Q: The target is a 2'-5' RNA ligase family protein from Adhaeribacter.

Target sequence: MVAVVSLLDAKHTRMVNEIIADLERIFGLKGVKITADPHITWLICEVEKLTELKSYLKEVAGQTTSVQVKTTGIGIFTGEHPVIFVPVIRADGFNQVHAELFRGIRTFSRQTVNFYDPDNWVPHISLALRDTTSDLLPQIVQYLNQRTYNWKIQLDNISILKNEANQYLLDETYMFANSVKVG

Starting nanobody, numbered sequentially along the chain: QVQLQESGGGLVQAGDSLRLSCAASGRTDDNYYMGWFRQAPGKEREFVAASGSGTNYADSVKGRFTISRNNAKNTVYLQMNSLKPEDTAVYYCVATVLKAKNPGDIVESEYYWGQGTQVTVSS

Structure prediction before any mutation:
């Protein structure tokens, strides 16, 4: 299993990490830390041809100019262990990158995870998962509602996270064309 | 929780065609994918084809093998054309059930294997 993601810019990485740290300090929530730094997931796949996938992703990144995305609010994927996240708005440019990645990644993969297919995809930045409970949810929402989540995030990379021992760890990062940013 | 039954194997000549079938019973969630692996004598089990969000093939079978699926019967087919002696193997049907309740959760895969069907391609 690999996840194809974009890491956030430095500013928003710090902001999300501060929120995650606060959720740990206040509620004991650590589940989100089994993934790499804050990111937006494009696709998750069972890879057949990893070397070719990497070459493809490097080529796509080199042909992609920086993508600005907007976020708003907080969202919840409901259930026994709710996922709490910042939703990402699906604007045309963001959707076009996703559609290209979906088309190409399937040629190097045994399977893709259908939650990330174009018709199912709800792009998001995770704040808490796995160790959340229904009992804590009202308090978490009350705490998070003290902030706004209307962000403009510059995406400048495609990155690979590898699943190793139930953790998604950063493997490689490919920068977009003209991805010069204020750090 | 998923049970798989392969059929359609046998002995054929090089250049012949053969069609494998695999019927699944049990759980039929939208998250489950079906496919084929094979294992030749003295070799590791290798990927052949999968049917899920789309289709994928091993390079060694592209253009010769076609995977198709009848969702109403929960059955996957492998049409094998232009068979070669190196295609001789036990062919295993596989079903994968994804264990994730939400898009943001860690995705875990469970694999269910059939008993296998022998395909022998003589020169």
């Amino acid at each position: 299993m690999v996840a194809v993601v974009s890491l956030l810019d430095a500013k928003h990485t710090r902001m999300v990490n501060e929120i995650i740290a606060d959720l740990e300090r206040i509620f004991g929530l650590k589940g989100v830390k089994i993934t790499a730094d804050p990111h937006i997931t494009w696709l998750i796949c069972e890879v057949e041809k990893l070397t070719e996938l990497k070459s493809y992703l490097k080529e796509v990144a080199g042909q992609t100019t920086s993508v600005q995305v907007k976020t708003t609010g907080i969202g919840i994927f409901t259930g026994e262990h709710p996922v709490i996240f910042v939703p990402v708005i699906r604007a045309d440019g963001f959707n076009q990158v996703h559609a290209e990645l979906f088309r190409g990644i399937r040629t190097f993969s045994r399977q893709t995870v259908n939650f990330y297919d174009p018709d199912n995809w709800v792009p998001h930045i995770s704040l808490a998962l796995r160790d959340t409970t229904s009992d804590l949810l009202p308090q978490i929402v009350q705490y998070l509602n003290q902030r706004t989540y209307n962000w403009k995030i510059q995406l400048d990379n495609i990155s690979i996270l590898k699943n190793e021992a139930n953790q998604y760890l950063l493997d490689e990062t490919y920068m977009f064309a003209n991805s010069v940013k204020v750090g | 929780q998923v049970q798989l039954q392969e059929s359609g194997g046998g002995l054929v000549q090089a250049g012949d065609s053969l069609r494998l079938s695999c019927a699944a019973s049990g759980r039929t969630d939208d998250n489950y994918y079906m496919g084929w692996f094979r294992q030749a004598p003295g070799k590791e089990r290798e990927f052949v084809a999968a049917s899920g969000s789309g289709t994928n093939y091993a390079d060694s079978v592209k253009g010769r093998f076609t995977i198709s699926r009848n969702n109403a019967k929960n059955t996957v087919y492998l049409q094998m054309n232009s068979l070669k002696p190196e295609d001789t193997a036990v062919y295993y049907c596989v079903a994968t059930v994804l264990k994730a309740k939400n898009p943001g959760d860690i995705v875990e895969s469970e694999y269910y294997w059939g008993q296998g069907t022998q395909v022998t391609v003589s020169s």

All structures and outcomes here are computed predictions about the binding interface, not measurements.

The first mutant is G104Y+E108Y, in CDR3. G104 grazes a target patch including F77, V83 and H124, and E108 grazes target N166. How does its predicted binding stack up against the starting design?

A: Behind it, so the start remains the working design. The mutant has no reliable placement on the target. Tyrosine may crowd the space beside glycine 104, but neither mutation is isolated.

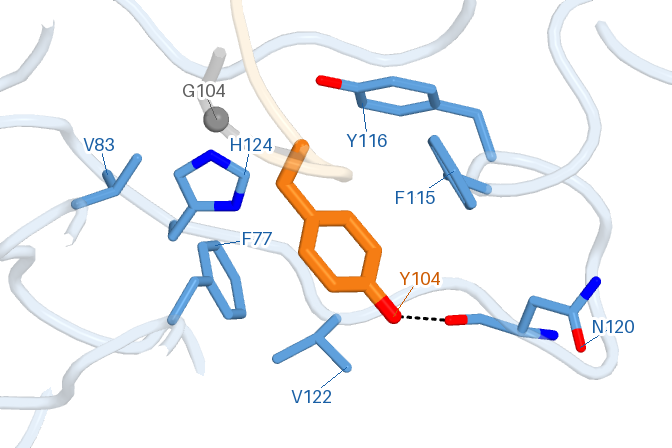
G104Y near target F77, V83 and H124, with the old side chain gray, the new one orange and target residues blue. These views use one predicted model apiece and draw its polar contacts as dashes; a bond that most other predictions lack is treated as absent in the text.

Q: CDR3's P103 rests against target F77 and F115, and its backbone hydrogen-bonds to Y116. Is P103Q worth pursuing?

A: Not for binding, which is predicted to be about unchanged, so proline stays. Glutamine keeps both phenylalanine contacts, reaches target W121 and V122, and trades the Y116 bond for bonds to the N120 and V122 backbones. The gains and losses apparently cancel.

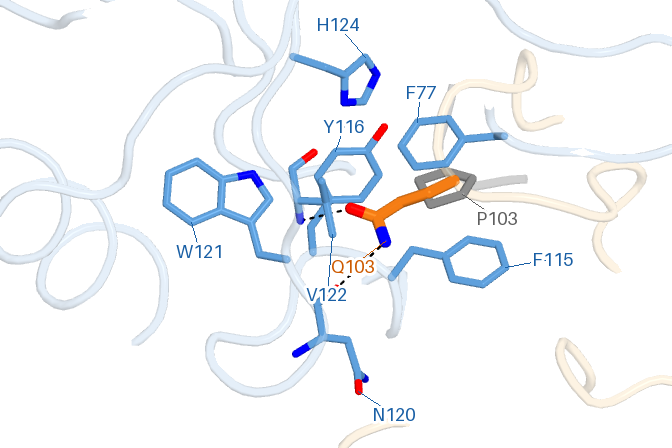
P103Q beside target F77, F115, Y116, N120 and V122.

Q: S109, in CDR3, hydrogen-bonds to target E46. Is S109P predicted to bind less or more avidly than the working design?

A: More avidly, and it is carried forward. Proline gives up that bond and lies against target M1. Nearby, the binder's V107 backbone gains a hydrogen bond to target Y168, and its E108 forms a salt bridge with target R130. Proline restricts the backbone, which may settle the loop for these contacts.

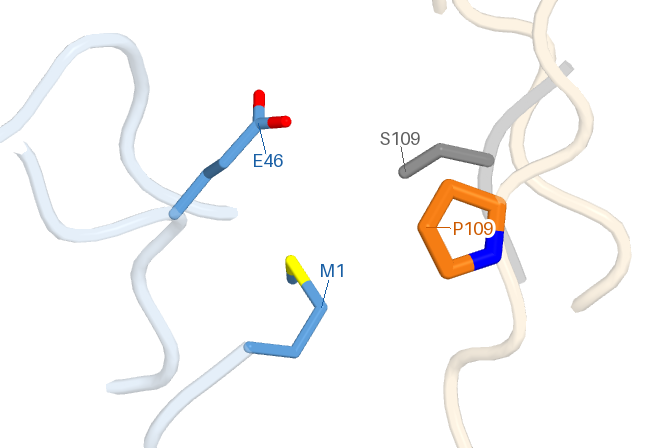
S109P with target M1 and E46.

Q: Y33, in CDR1, lies against target E46 and Q111. In CDR3, N102 bonds to the backbone of target F77 and T78, G104 skims F77, and D105 skims H81 and V83. Does Y33D+N102Y+G104N+D105Y improve predicted affinity?

A: No, it is far poorer, with no dependable model of the complex. Aspartate near target E46 could be repelled, and three larger side chains could distort CDR3.

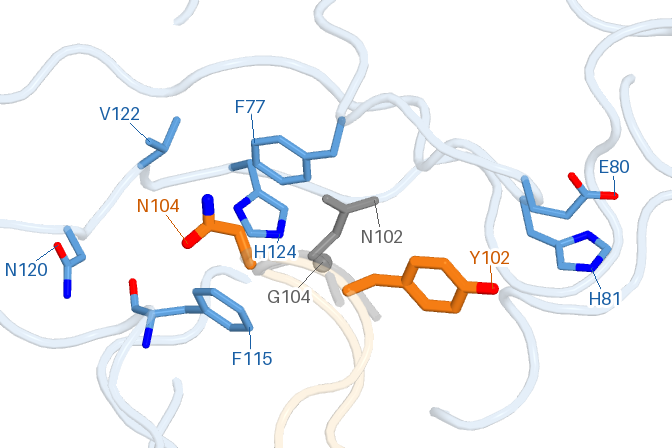
G104N and N102Y near target F77, H81 and F115.

Q: CDR2's N56 bonds to the backbone of target R106 and S109, while P103 still meets target F77, F115 and Y116. Tell me whether N56W+P103F leaves modelled binding better or worse.

A: Worse. Tryptophan leans on target E48 and K49 without those backbone bonds. Phenylalanine touches more of the aromatic patch but loses the Y116 bond. The binder's V107 bond and E108 salt bridge also vanish, so the added bulk and a few new bonds elsewhere seem not to repay the losses.

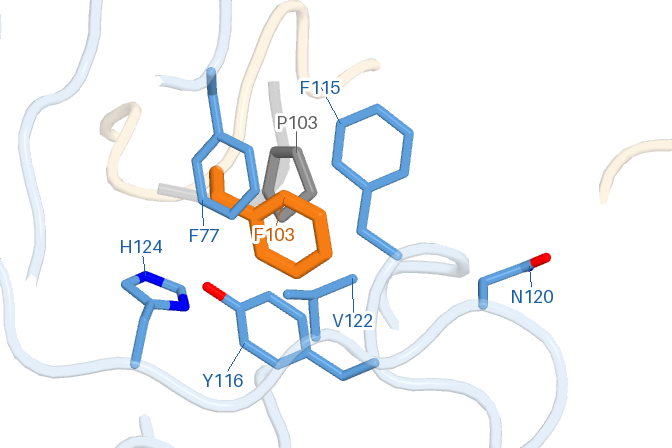
P103F among target F77, F115, Y116 and H124.

Q: Y33 contacts target E46 and Q111, CDR2's S53 hydrogen-bonds to target T112, CDR3's L98 brushes target V113, and P103 sits at the aromatic patch. How does Y33L+S53T+L98W+P103L compare in predicted binding?

A: Far behind the working design, and its position on the target is uncertain. Several contact sites change together, so the cause cannot be singled out.

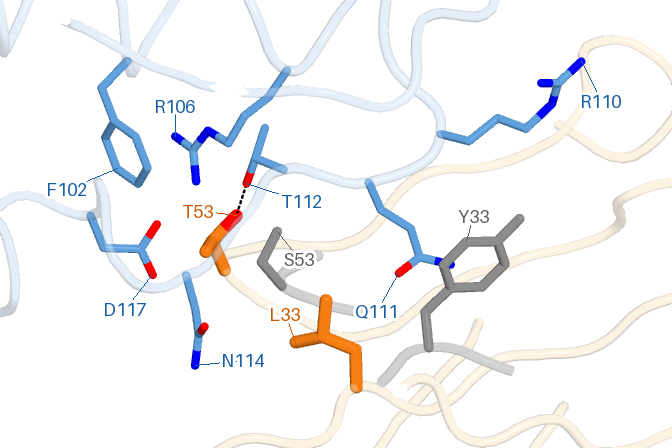
S53T and Y33L near target R106, R110, Q111 and T112.

Q: S53 bonds to both the side chain and backbone of target T112. CDR3's Y111 presses against target E46 and hydrogen-bonds to it. Is S53D+Y111D worth pursuing?

A: Yes, it is predicted to bind better, and both mutations join the working design. D53 forms a salt bridge with target R106 and hydrogen-bonds to Q111, T112 and the R110 backbone. D111 makes no lasting contact, and the binder's V107 loses its bond to target Y168. A carboxylate beside an arginine and several hydrogen-bond donors is the likely gain, though neither mutation appears alone.

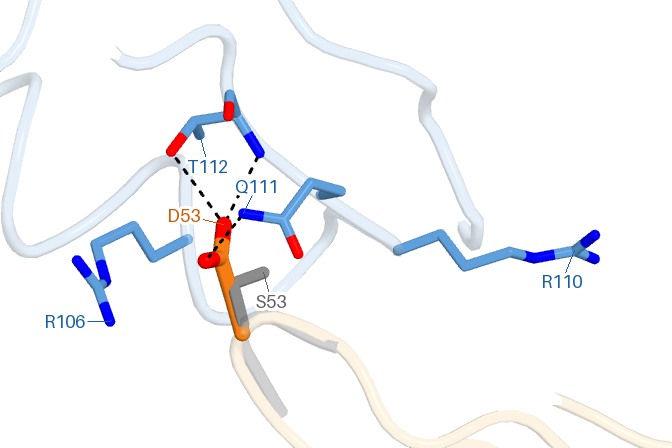
S53D with target R106, R110, Q111 and T112, the old binder laid onto the new pose.

Q: In CDR2, G52 grazes target R110 and Q111, and N56 now touches target E48. In CDR3, L98 meets target Q111 and P109 meets M1. Is G52Y+N56R+L98F+P109F expected to bind less or more avidly?

A: Much less avidly, and no trustworthy pose emerges. All four side chains grow, so crowding is plausible, and the proline that helped earlier is gone.

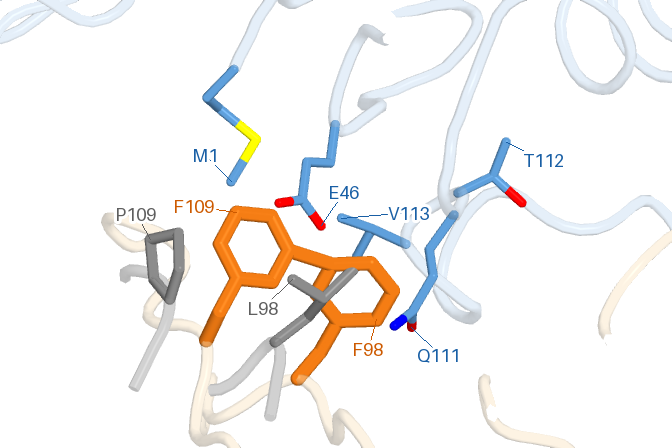
L98F and P109F near target M1, E46, Q111 and V113.

Q: Y33 now hydrogen-bonds to target E46 and lies along R110 and Q111, which G52 skims. P103 rests on target F77 and F115, and E108 brushes target N163 and N166. Does Y33V+G52S+P103G+E108R give better predicted affinity?

A: No, far poorer, with no convincing complex. Valine cannot supply tyrosine's hydrogen bond, and glycine removes a ring while loosening CDR3. Either might contribute.

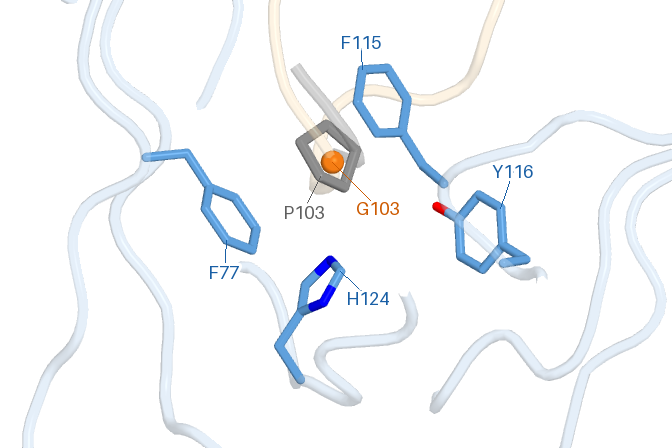
P103G beside target F77, F115, Y116 and H124.

Q: L98 sits against target Q111, and E108 only just reaches target N163 and N166. Does L98W+E108H leave modelled binding better or worse?

A: Far worse, and the binder cannot be placed reliably. Every mutant with an aromatic at 98 falls sharply, which suggests limited room, but each carries other mutations too.

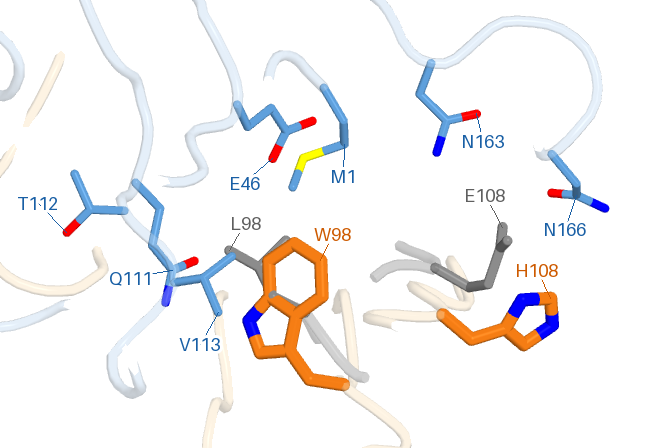
L98W and E108H near target Q111, V113, N163 and N166.

Q: CDR1's Y32 grazes target Q111, and D53 holds its network around target R106 and T112. P103 meets the aromatic patch, and D105 grazes target V83. How does Y32H+D53E+P103D+D105N stack up in predicted binding?

A: Far behind, without a credible pose. Glutamate keeps the charge at 53 but may overshoot its partners, while aspartate at 103 would put a charge against phenylalanines.

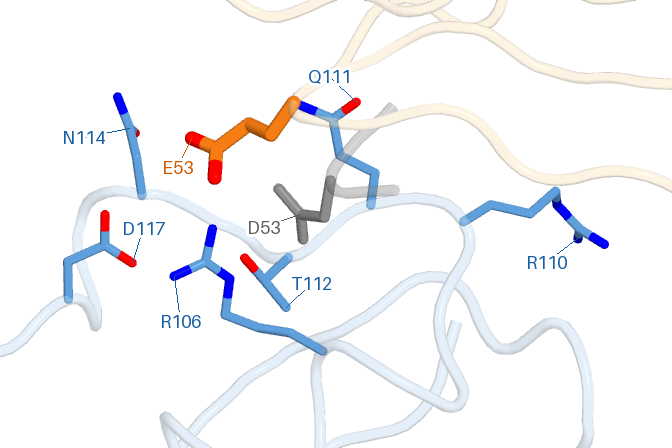
D53E near target R106, R110, Q111 and T112.

Q: CDR3's I106 nestles against target I34 and Y168. Is I106P worth pursuing on its own?

A: No, it is predicted to bind far worse, and the complex is uncertain. Proline may fit poorly with the loop as it stands, but there are no reliable contacts to explain the drop.

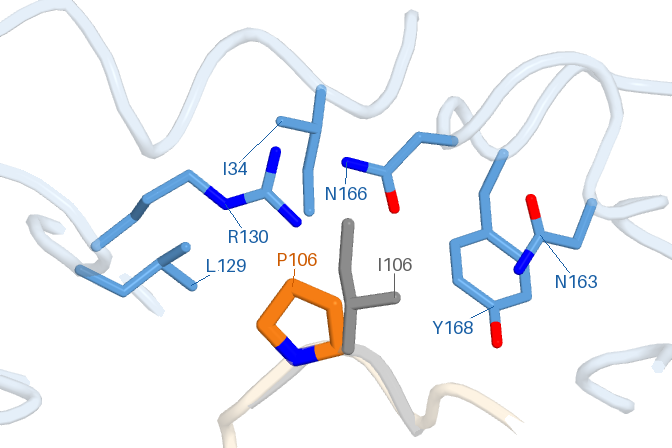
I106P with target I34, L129 and Y168.

Q: CDR1's N31 bonds to the backbone of target T112 and N114, and Y33 to target E46. N102 touches target F77 and V83 and bonds to the T78 backbone, while E108 skims target N163 and N166. Is N31Y+Y33N+N102V+E108H predicted to bind less or more avidly?

A: Far less avidly, with no dependable placement. Three hydrogen-bonding side chains are replaced at once, which probably costs anchoring in both CDR1 and CDR3.

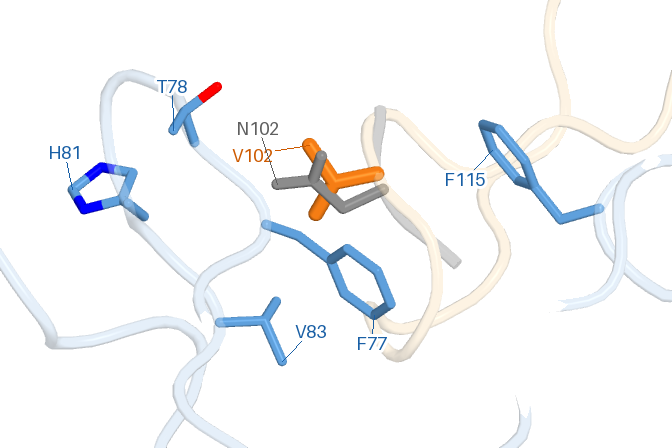
N102V near target F77, T78 and V83.

Q: G54, in CDR2, has no consistent contact with the target. Does G54R give better predicted affinity?

A: No, about equal, so it is not kept. Arginine forms a salt bridge with target E48, bonds to the T107 backbone and touches F108. However, it sits near the like-charged target K49, and the binder's F47 and A50 lose contact with target R110. These effects may offset each other.

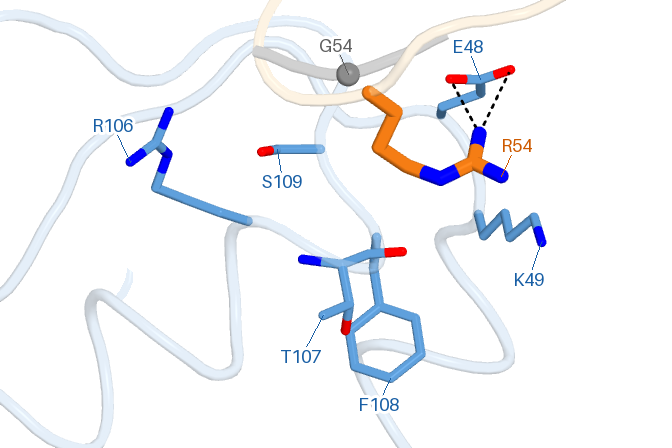
G54R with target E48, K49, T107 and F108.

Q: In CDR3, A100 lightly touches target F115, and D105 lightly touches target V83. Tell me whether A100V+D105S leaves modelled binding better or worse.

A: Far worse, and no firm pose is found. Such faint contacts do not explain this. One or both residues may support the loop's shape.

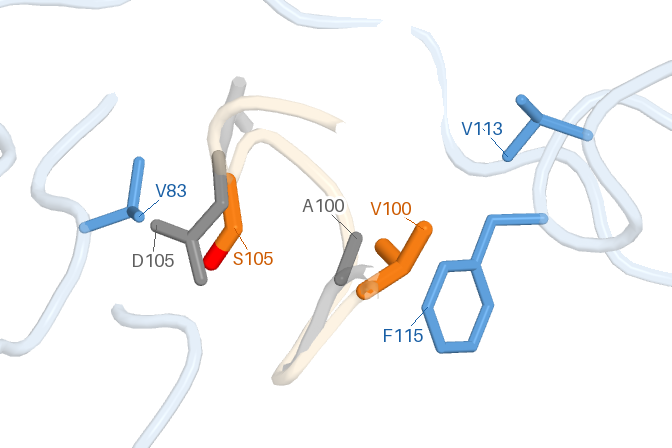
A100V and D105S near target V83, V113 and F115.

Q: G54 has no steady partner, N56 touches target E48, I106 rests on target I34 and Y168, and E108 brushes target N163 and N166. How does G54R+N56D+I106P+E108N stack up against the working design in predicted binding?

A: Ahead of it, and all four are kept. R54 lies along target E48, K49 and S109 and bonds to the T107 backbone. D56 forms a salt bridge with target R110, despite nearby E48. P106 retains the contact with target I34, and N108 hydrogen-bonds to target N166. Alone, G54R is neutral and I106P very damaging, so the outcome evidently depends on the combination. The new partners at 56 and 108 may make the difference, but neither is isolated.

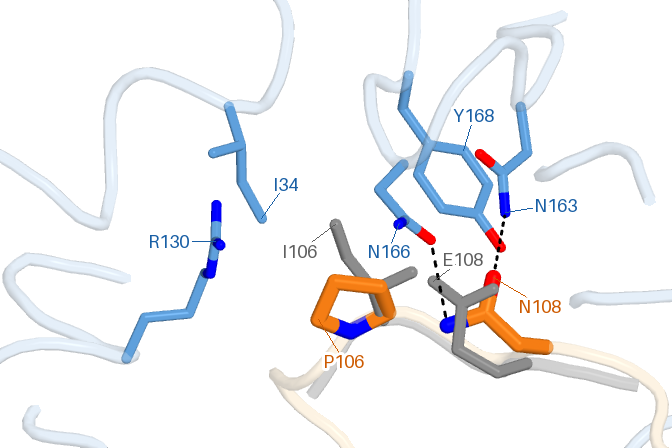
I106P and E108N near target I34, N163, N166 and Y168.

Q: Which design is best overall?

A: That last mutant, S53D+G54R+N56D+I106P+E108N+S109P+Y111D relative to the start. It is predicted to bind far better than the starting nanobody, with a confidently modelled interface.

Final sequence: QVQLQESGGGLVQAGDSLRLSCAASGRTDDNYYMGWFRQAPGKEREFVAASGDRTDYADSVKGRFTISRNNAKNTVYLQMNSLKPEDTAVYYCVATVLKAKNPGDPVNPEDYWGQGTQVTVSS

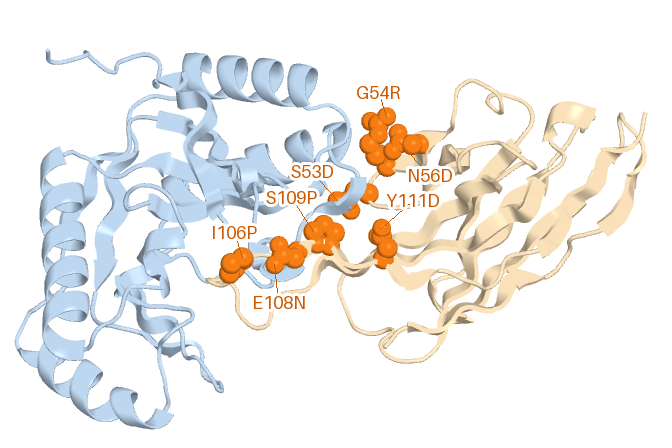
The final complex, with the target pale blue, the binder pale orange and side chains that differ from the start as orange spheres.

Q: What does this target want from a binder?

A: The predictions favor short acidic side chains in CDR2 facing the target's arginines: D53 at R106, with hydrogen bonds to Q111 and T112, and D56 at R110. In CDR1, they favor keeping N31 to bond with the target backbone at T112 and N114, and Y33 to bond with E46 and cover R110 and Q111.

In CDR3, they favor moderately sized nonpolar residues: L98 at target Q111 and V113, P103 at F77 and F115, V107 at M1 and I44, and P109 at M1. Position 103 also tolerates glutamine. Asparagines suit 102, beside target F77 and V83, and 108, which bonds to N166. Proline at 109 is the only single mutation predicted to help by itself, while proline at 106 is favored only with its accompanying mutations.

The predictions discourage new aromatics in CDR3, replacing Y33, and altering lightly touching residues such as G104 and D105. That evidence comes from combined mutations, so it is a caution about each position and not proof against any one substitution.